A nanobody against a DUF5615 domain

A protein surface made of helices and β-strand poses a mixed chemical problem. Its aliphatic side chains need to be covered, while any charges and backbone polar groups buried along with them need partners to replace the water they lose. The surface here belongs to a DUF5615 domain-containing protein from unclassified Candidatus Rokubacteria, and the sequence may represent only one domain of it. Every structure and binding outcome below is a prediction, with no affinity measurement behind it.

The target sequence was: MPDDLVFAKAVAEERIVLTFDLDFGDLAALVRGQPARVTLFRLRNARRAHVVERLSAVLSASAAALERPVVVIVEDTRHRIRHLPIGGG

The starting nanobody was: QVQLVESGGGSVQAGGSLRLSCAASGSDLDIFIDGWYRQAPGKQRELVAAIDFDGNANYADFVKGRFTISRDNAKNTVYLQMNSLKPEDTAVYYCKAYAFDFHGGIYAYSYWGQGTQVTVSS

Residues are numbered sequentially along each chain, without an antibody numbering scheme. All swaps were in the nanobody, and each mutant was built on and compared with the baseline, the best design up to that point. The starting nanobody could not be placed reliably on the target.

D30E+F32R, both in CDR1, ranked worse than the start. The swaps lengthened an acidic side chain and replaced an aromatic ring with a positive charge. Neither design had a dependable binding mode, so no contact could explain the decline.

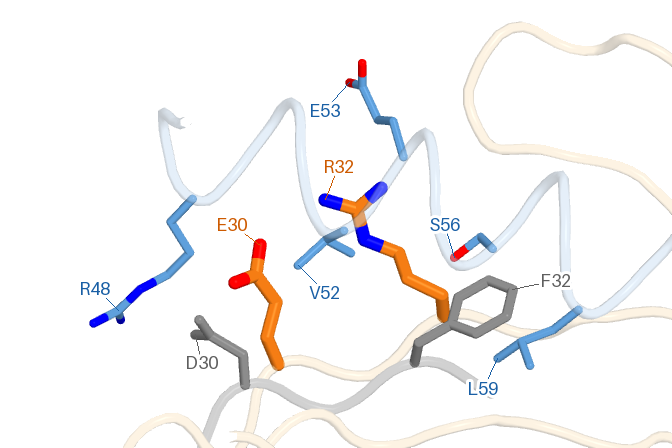
D30E and F32R near target Arg48, Val52, Glu53, Ser56 and Leu59, with old side chains in gray, new ones in orange and target residues in blue, as in all close-ups. Each close-up shows one of several predicted models, with close polar atoms joined by dashes; some don't hold up in repeat predictions, and the text doesn't count them.

I51F+Y109K also ranked worse. It put a bulkier hydrophobe in CDR2 and traded a CDR3 tyrosine for a flexible cation. The complex remained uncertain, and the two effects could not be separated.

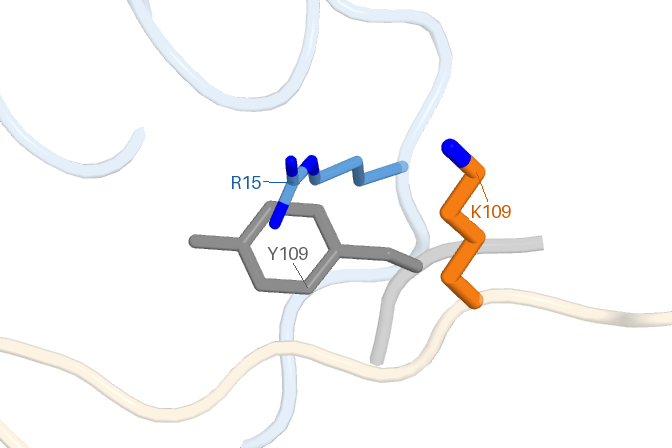
Y109K with target Arg15.

With Y98N, in CDR3, predicted binding was impaired. This lone swap showed that the starting design did better with tyrosine than with a small polar amide. Lost aromatic surface was a plausible reason, though there was no trustworthy geometry to confirm it.

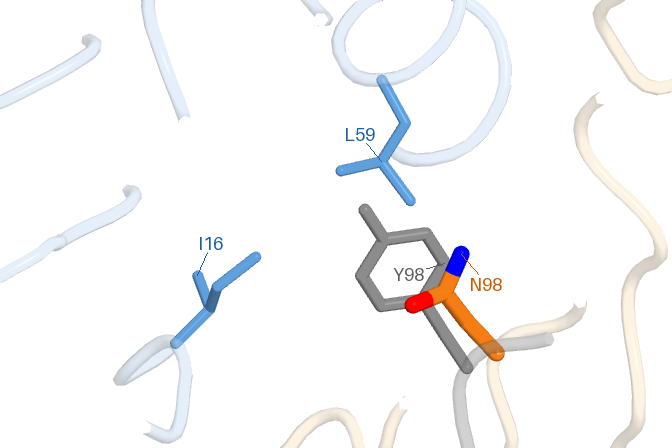
Y98N with target Ile16 and Leu59.

F32R+D52T+Y107N+Y109D, spread over all three CDRs, ranked below the baseline. Three aromatic rings gave way to polar or charged groups, and CDR2 lost an acid. The nanobody still had no defined seat, leaving the responsible swap unknown.

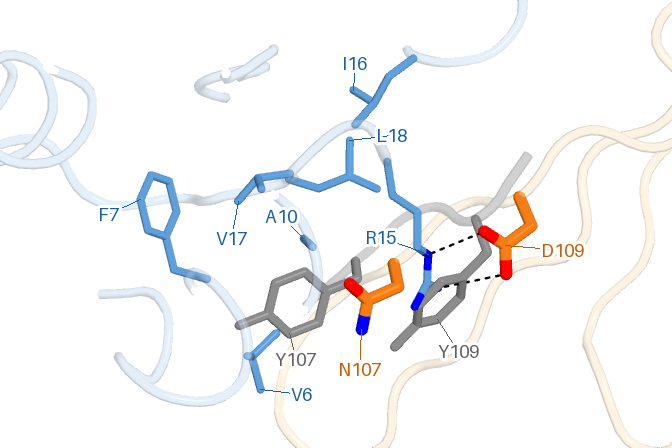
Y107N and Y109D with target Val6, Phe7, Ala10 and Arg15 through Leu18.

D34M+I106L was predicted to impair binding. It replaced a CDR1 carboxylate with a flexible hydrophobe and moved the branch point of a CDR3 side chain. With the orientation unresolved, contacts offered no explanation.

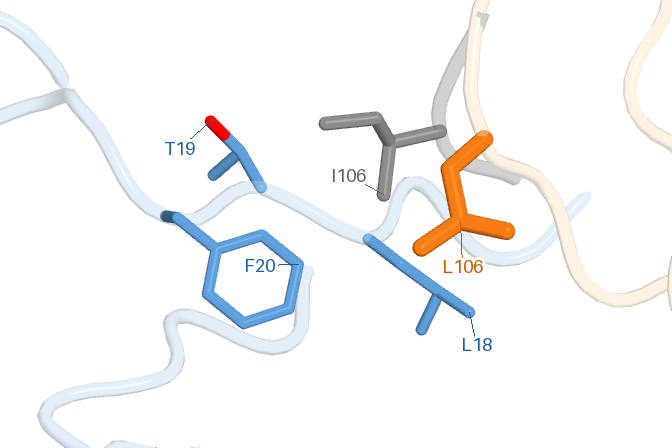
I106L with target Leu18, Thr19 and Phe20.

F102E+Y107M left the ranking about where it was. Two CDR3 rings became an acid and a thioether, but a tie between poorly placed designs said little about whether those rings would matter in a formed interface. The baseline was kept.

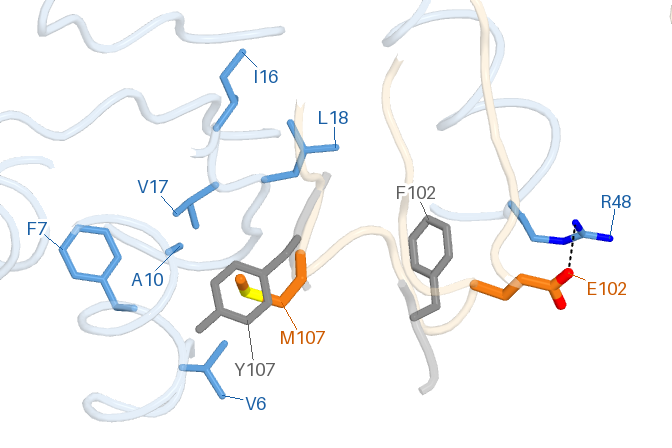
F102E and Y107M with target Val6, Phe7, Ala10, Ile16 through Leu18 and Arg48.

I33V, in CDR1, made essentially no difference to the ranking and was not adopted. It shortened a β-branched side chain by one carbon, and the binding mode stayed undefined.

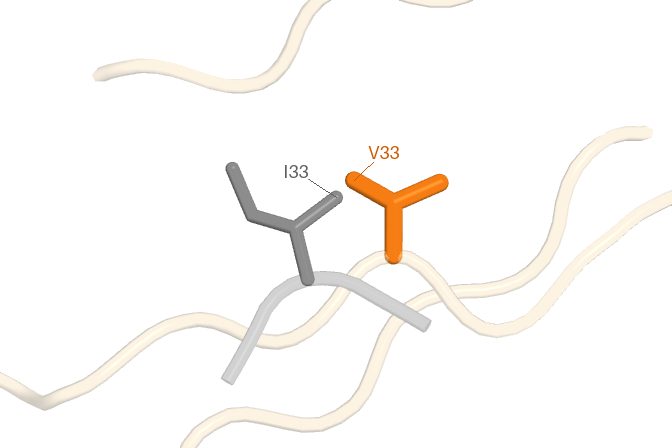
I33V, with no target residue close enough to be drawn.

D30E+D34M ranked worse, again without a credible complex. Each of these CDR1 swaps had now appeared in two unfavorable pairs, but neither had been tested alone. The starting sequence remained the baseline.

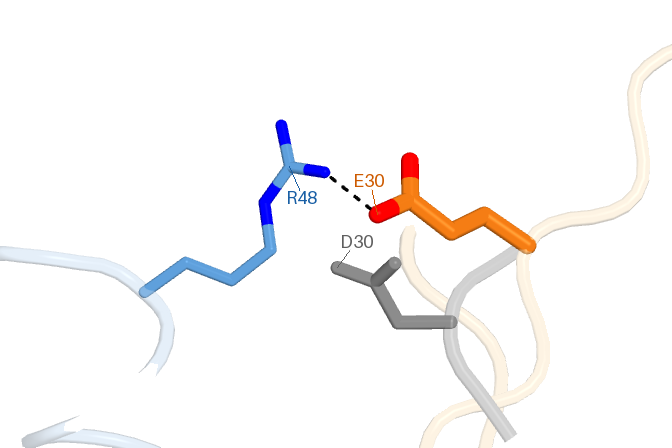
D30E with target Arg48.

For D30Y+I106L, the modelled interface improved, and this mutant became the baseline. The nanobody now had a well-defined position. Its Tyr30, in CDR1, lay against Arg48 and Val52 of a target helix, where a ring could cover nonpolar surface that aspartate could not. Its Leu106, in CDR3, touched target Leu18 and Phe20 and made a main-chain hydrogen bond with Leu18, suggesting that the loop was pairing with the target's strand. I106L had fared poorly alongside D34M, so the gain could have come from Tyr30, from leaving Asp34 intact while adding Leu106, or from the new pair together.

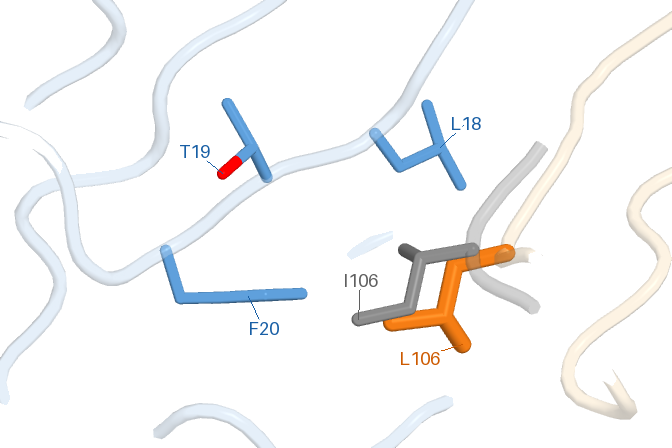
I106L with target Leu18, Thr19 and Phe20.

With F32L+D34R+Y107N+A108T, the modelled interface deteriorated sharply, and the defined binding mode was lost. In the baseline's CDR1, Phe32 had rested on target Ser56 and Leu59, while Asp34 had only grazed Leu59, Ser60 and Ala63. In CDR3, Tyr107 had covered target Val6, Ala10 and Arg15, and Ala108 had been hydrogen-bonded to Ile16, backbone to backbone. Shrinking both aromatics probably removed useful packing, and a long arginine may have fitted badly near the helix, but no swap could be singled out.

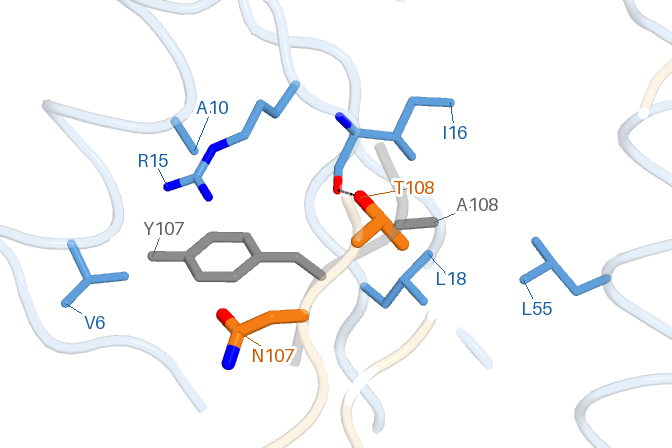
Y107N and A108T with target Val6, Ala10, Arg15, Ile16, Leu18 and Leu55.

S110P, late in CDR3, was predicted to improve binding and was carried forward. Serine had made no lasting contact, whereas proline leaned against Glu14 in a target loop. Because the swap stood alone, the gain belonged to it. The ring supplied a little nonpolar surface and may also have stiffened the backbone beside the strand-pairing segment.

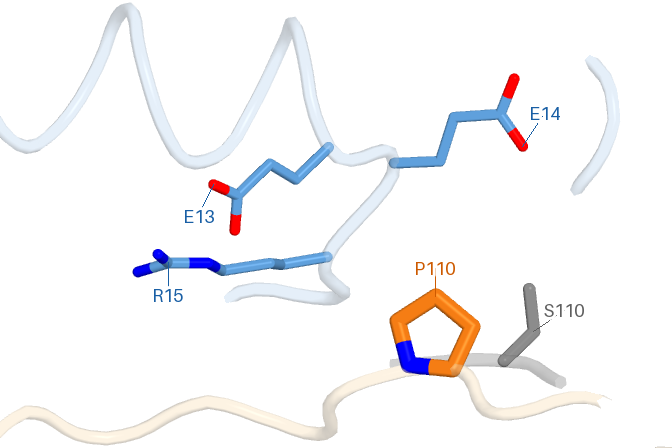
S110P with target Glu13, Glu14 and Arg15.

F32R+I33V+D54S+A108V ranked better, and all four swaps entered the baseline. Val108 kept the backbone hydrogen bond with target Ile16 and added contact with Leu18, as suits a β-branched hydrophobe in an extended chain. In CDR2, Asp54 had sat near target Glu53, so the neutral serine, which made no regular contact, presumably relieved repulsion. Arg32 gave up the phenylalanine's contacts with target Ser56 and Leu59, and position 33 remained off the interface.

The contacts also shifted elsewhere. Framework Tyr37 reached target Glu67, and framework Leu47 met Ala63 and Ala64, while binder Tyr30 left Arg48 and Val52 and binder Asp52 left Ser56. Val108 and Ser54 offered the clearest chemical arguments, but neither was isolated, and F32R, present earlier in two poorer mutants, may simply have been tolerated.

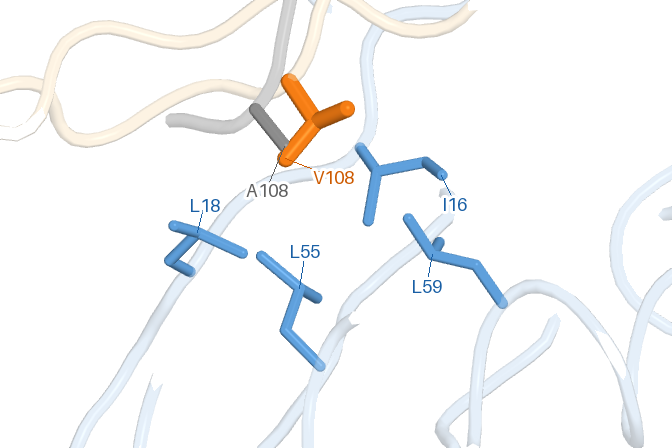
A108V with target Ile16, Leu18, Leu55 and Leu59.

F100G+Y109L, both in CDR3, ranked far worse. Phe100 had lain across target Val52 and Leu55, and glycine, with no side chain, lost that contact. Leu109 still touched target Arg15 as the tyrosine had, although the neighboring Pro110 came away from Glu14. Uncovering the hydrophobic helix face while loosening the loop seemed the likeliest cause, but Y109L could have contributed.

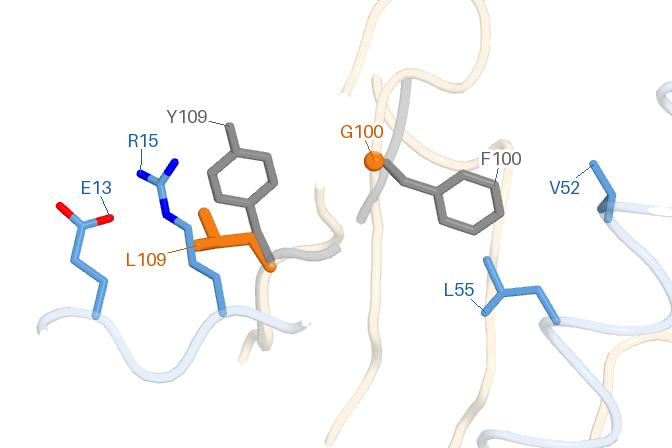
F100G and Y109L with target Glu13, Arg15, Val52 and Leu55.

A50L+D52T+Y98A+Y107I was predicted to impair binding severely, and no reliable complex remained. In the baseline's CDR2, Ala50 had sat against target Ser60, while Asp52 had touched Ala57 and formed a hydrogen bond with Ser60 involving the backbone. In CDR3, Tyr98 had bridged target Ile16 and Leu59, and Tyr107 had spread over Ala10, Arg15 and Val17. Leucine may have crowded the helix, and the smaller CDR3 residues probably left gaps. The result agreed with the earlier cost of Y98N without proving that position responsible.

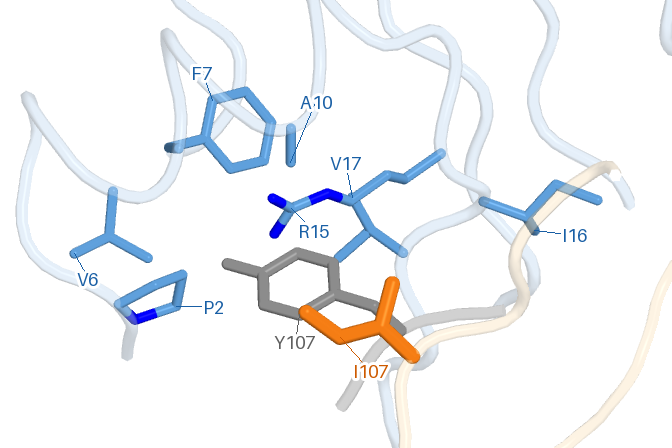
Y107I, with the mutant laid onto the baseline's pose, near target Pro2, Val6, Phe7, Ala10 and Arg15 through Val17.

F53L+Y98W+V108S+Y109F ranked much worse and likewise had no secure placement. Phe53 of CDR2 had contacted target Ser56 through both packing and a backbone hydrogen bond. Tyr98 and Val108 had covered the hydrophobic patch of target Ile16, Leu18 and Leu59, and Tyr109 had lain along Arg15. Tryptophan may have been too large there and serine too small and polar. Serine could in principle keep valine's backbone bond to Ile16, but could not replace its nonpolar surface.

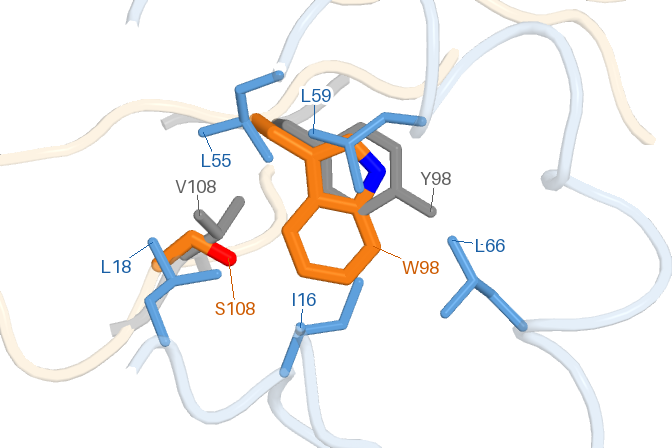
Y98W and V108S with target Ile16, Leu18, Leu55, Leu59 and Leu66.

With L29S, in CDR1, the modelled interface improved greatly, and the swap was kept. Neither leucine nor serine made steady contact with the target, so the effect appeared indirect. Binder Val33 now settled against target Ser56, Leu59 and Ser60, while binder Ile51 lost a backbone hydrogen bond to Ser60. Removing the leucine may have let CDR1 rearrange and bring Val33 onto the helix, although the contacts did not reveal how.

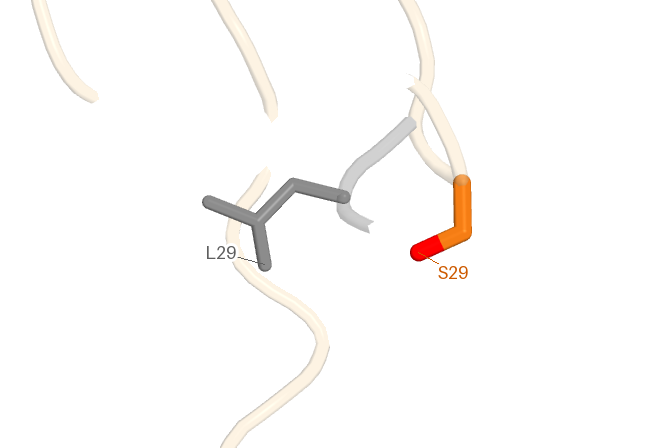
L29S, with no target residue close enough to be drawn.

That mutant was the best design overall. It carried L29S+D30Y+F32R+I33V+D54S+I106L+A108V+S110P, ranked far above the start and had a confidently predicted interface.

Its sequence was: QVQLVESGGGSVQAGGSLRLSCAASGSDSYIRVDGWYRQAPGKQRELVAAIDFSGNANYADFVKGRFTISRDNAKNTVYLQMNSLKPEDTAVYYCKAYAFDFHGGLYVYPYWGQGTQVTVSS

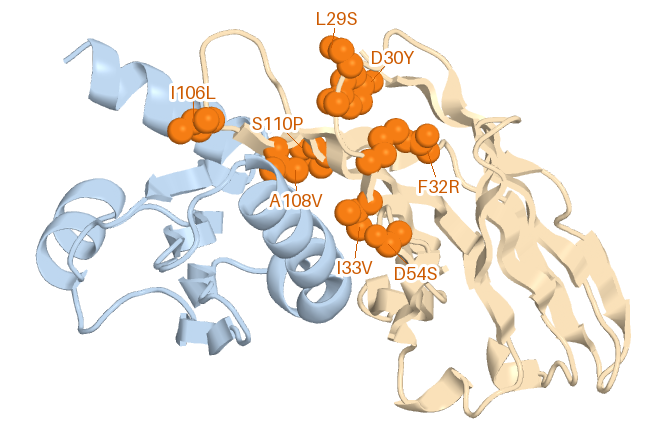
The final complex, with the target in pale blue, the nanobody in pale orange and side chains that differ from the start as orange spheres.

Taken together, the predictions favor a CDR3 that pairs with the target's strand and fills the hydrophobic surface beside it. Binder Leu106 and Val108 supplied main-chain hydrogen bonds to target Leu18 and Ile16, and the compact, nonpolar valine also reached Leu55 and Leu59. Aromatics surrounded this segment, with Tyr98 on target Ile16 and Leu59, Phe100 on Leu18 and Leu55, Phe102 on Arg48, Tyr107 on Ala10, Arg15 and Val17, and Tyr109 on Arg15. Proline was preferred to serine at binder position 110, against target Glu14 and Arg15.

Along the target's helical surface, the models favor mostly modest side chains and a few polar partners. Binder Ile31 met target Val52, Val33 covered Ser56, Leu59 and Ser60, Ala50 sat against Ser60, and Leu47 covered Ala63 and Ala64. Binder Asp52 and Phe53 engaged target Ser56, and Asn58 hydrogen-bonded to Ser60. Target Glu67 formed a salt bridge with binder Lys96 and was flanked by Tyr37. Many of these positions were never varied, so their roles rest on the model alone.

The predictions argue against shrinking the aromatics at binder positions 98, 100 and 107, putting a polar side chain at 108, adding bulk at 50 or 98, or leaving an acid at 54 near target Glu53, though most of that evidence came from combined swaps. They also favor serine over leucine at binder position 29, where a residue with no steady target contact produced the largest predicted step forward.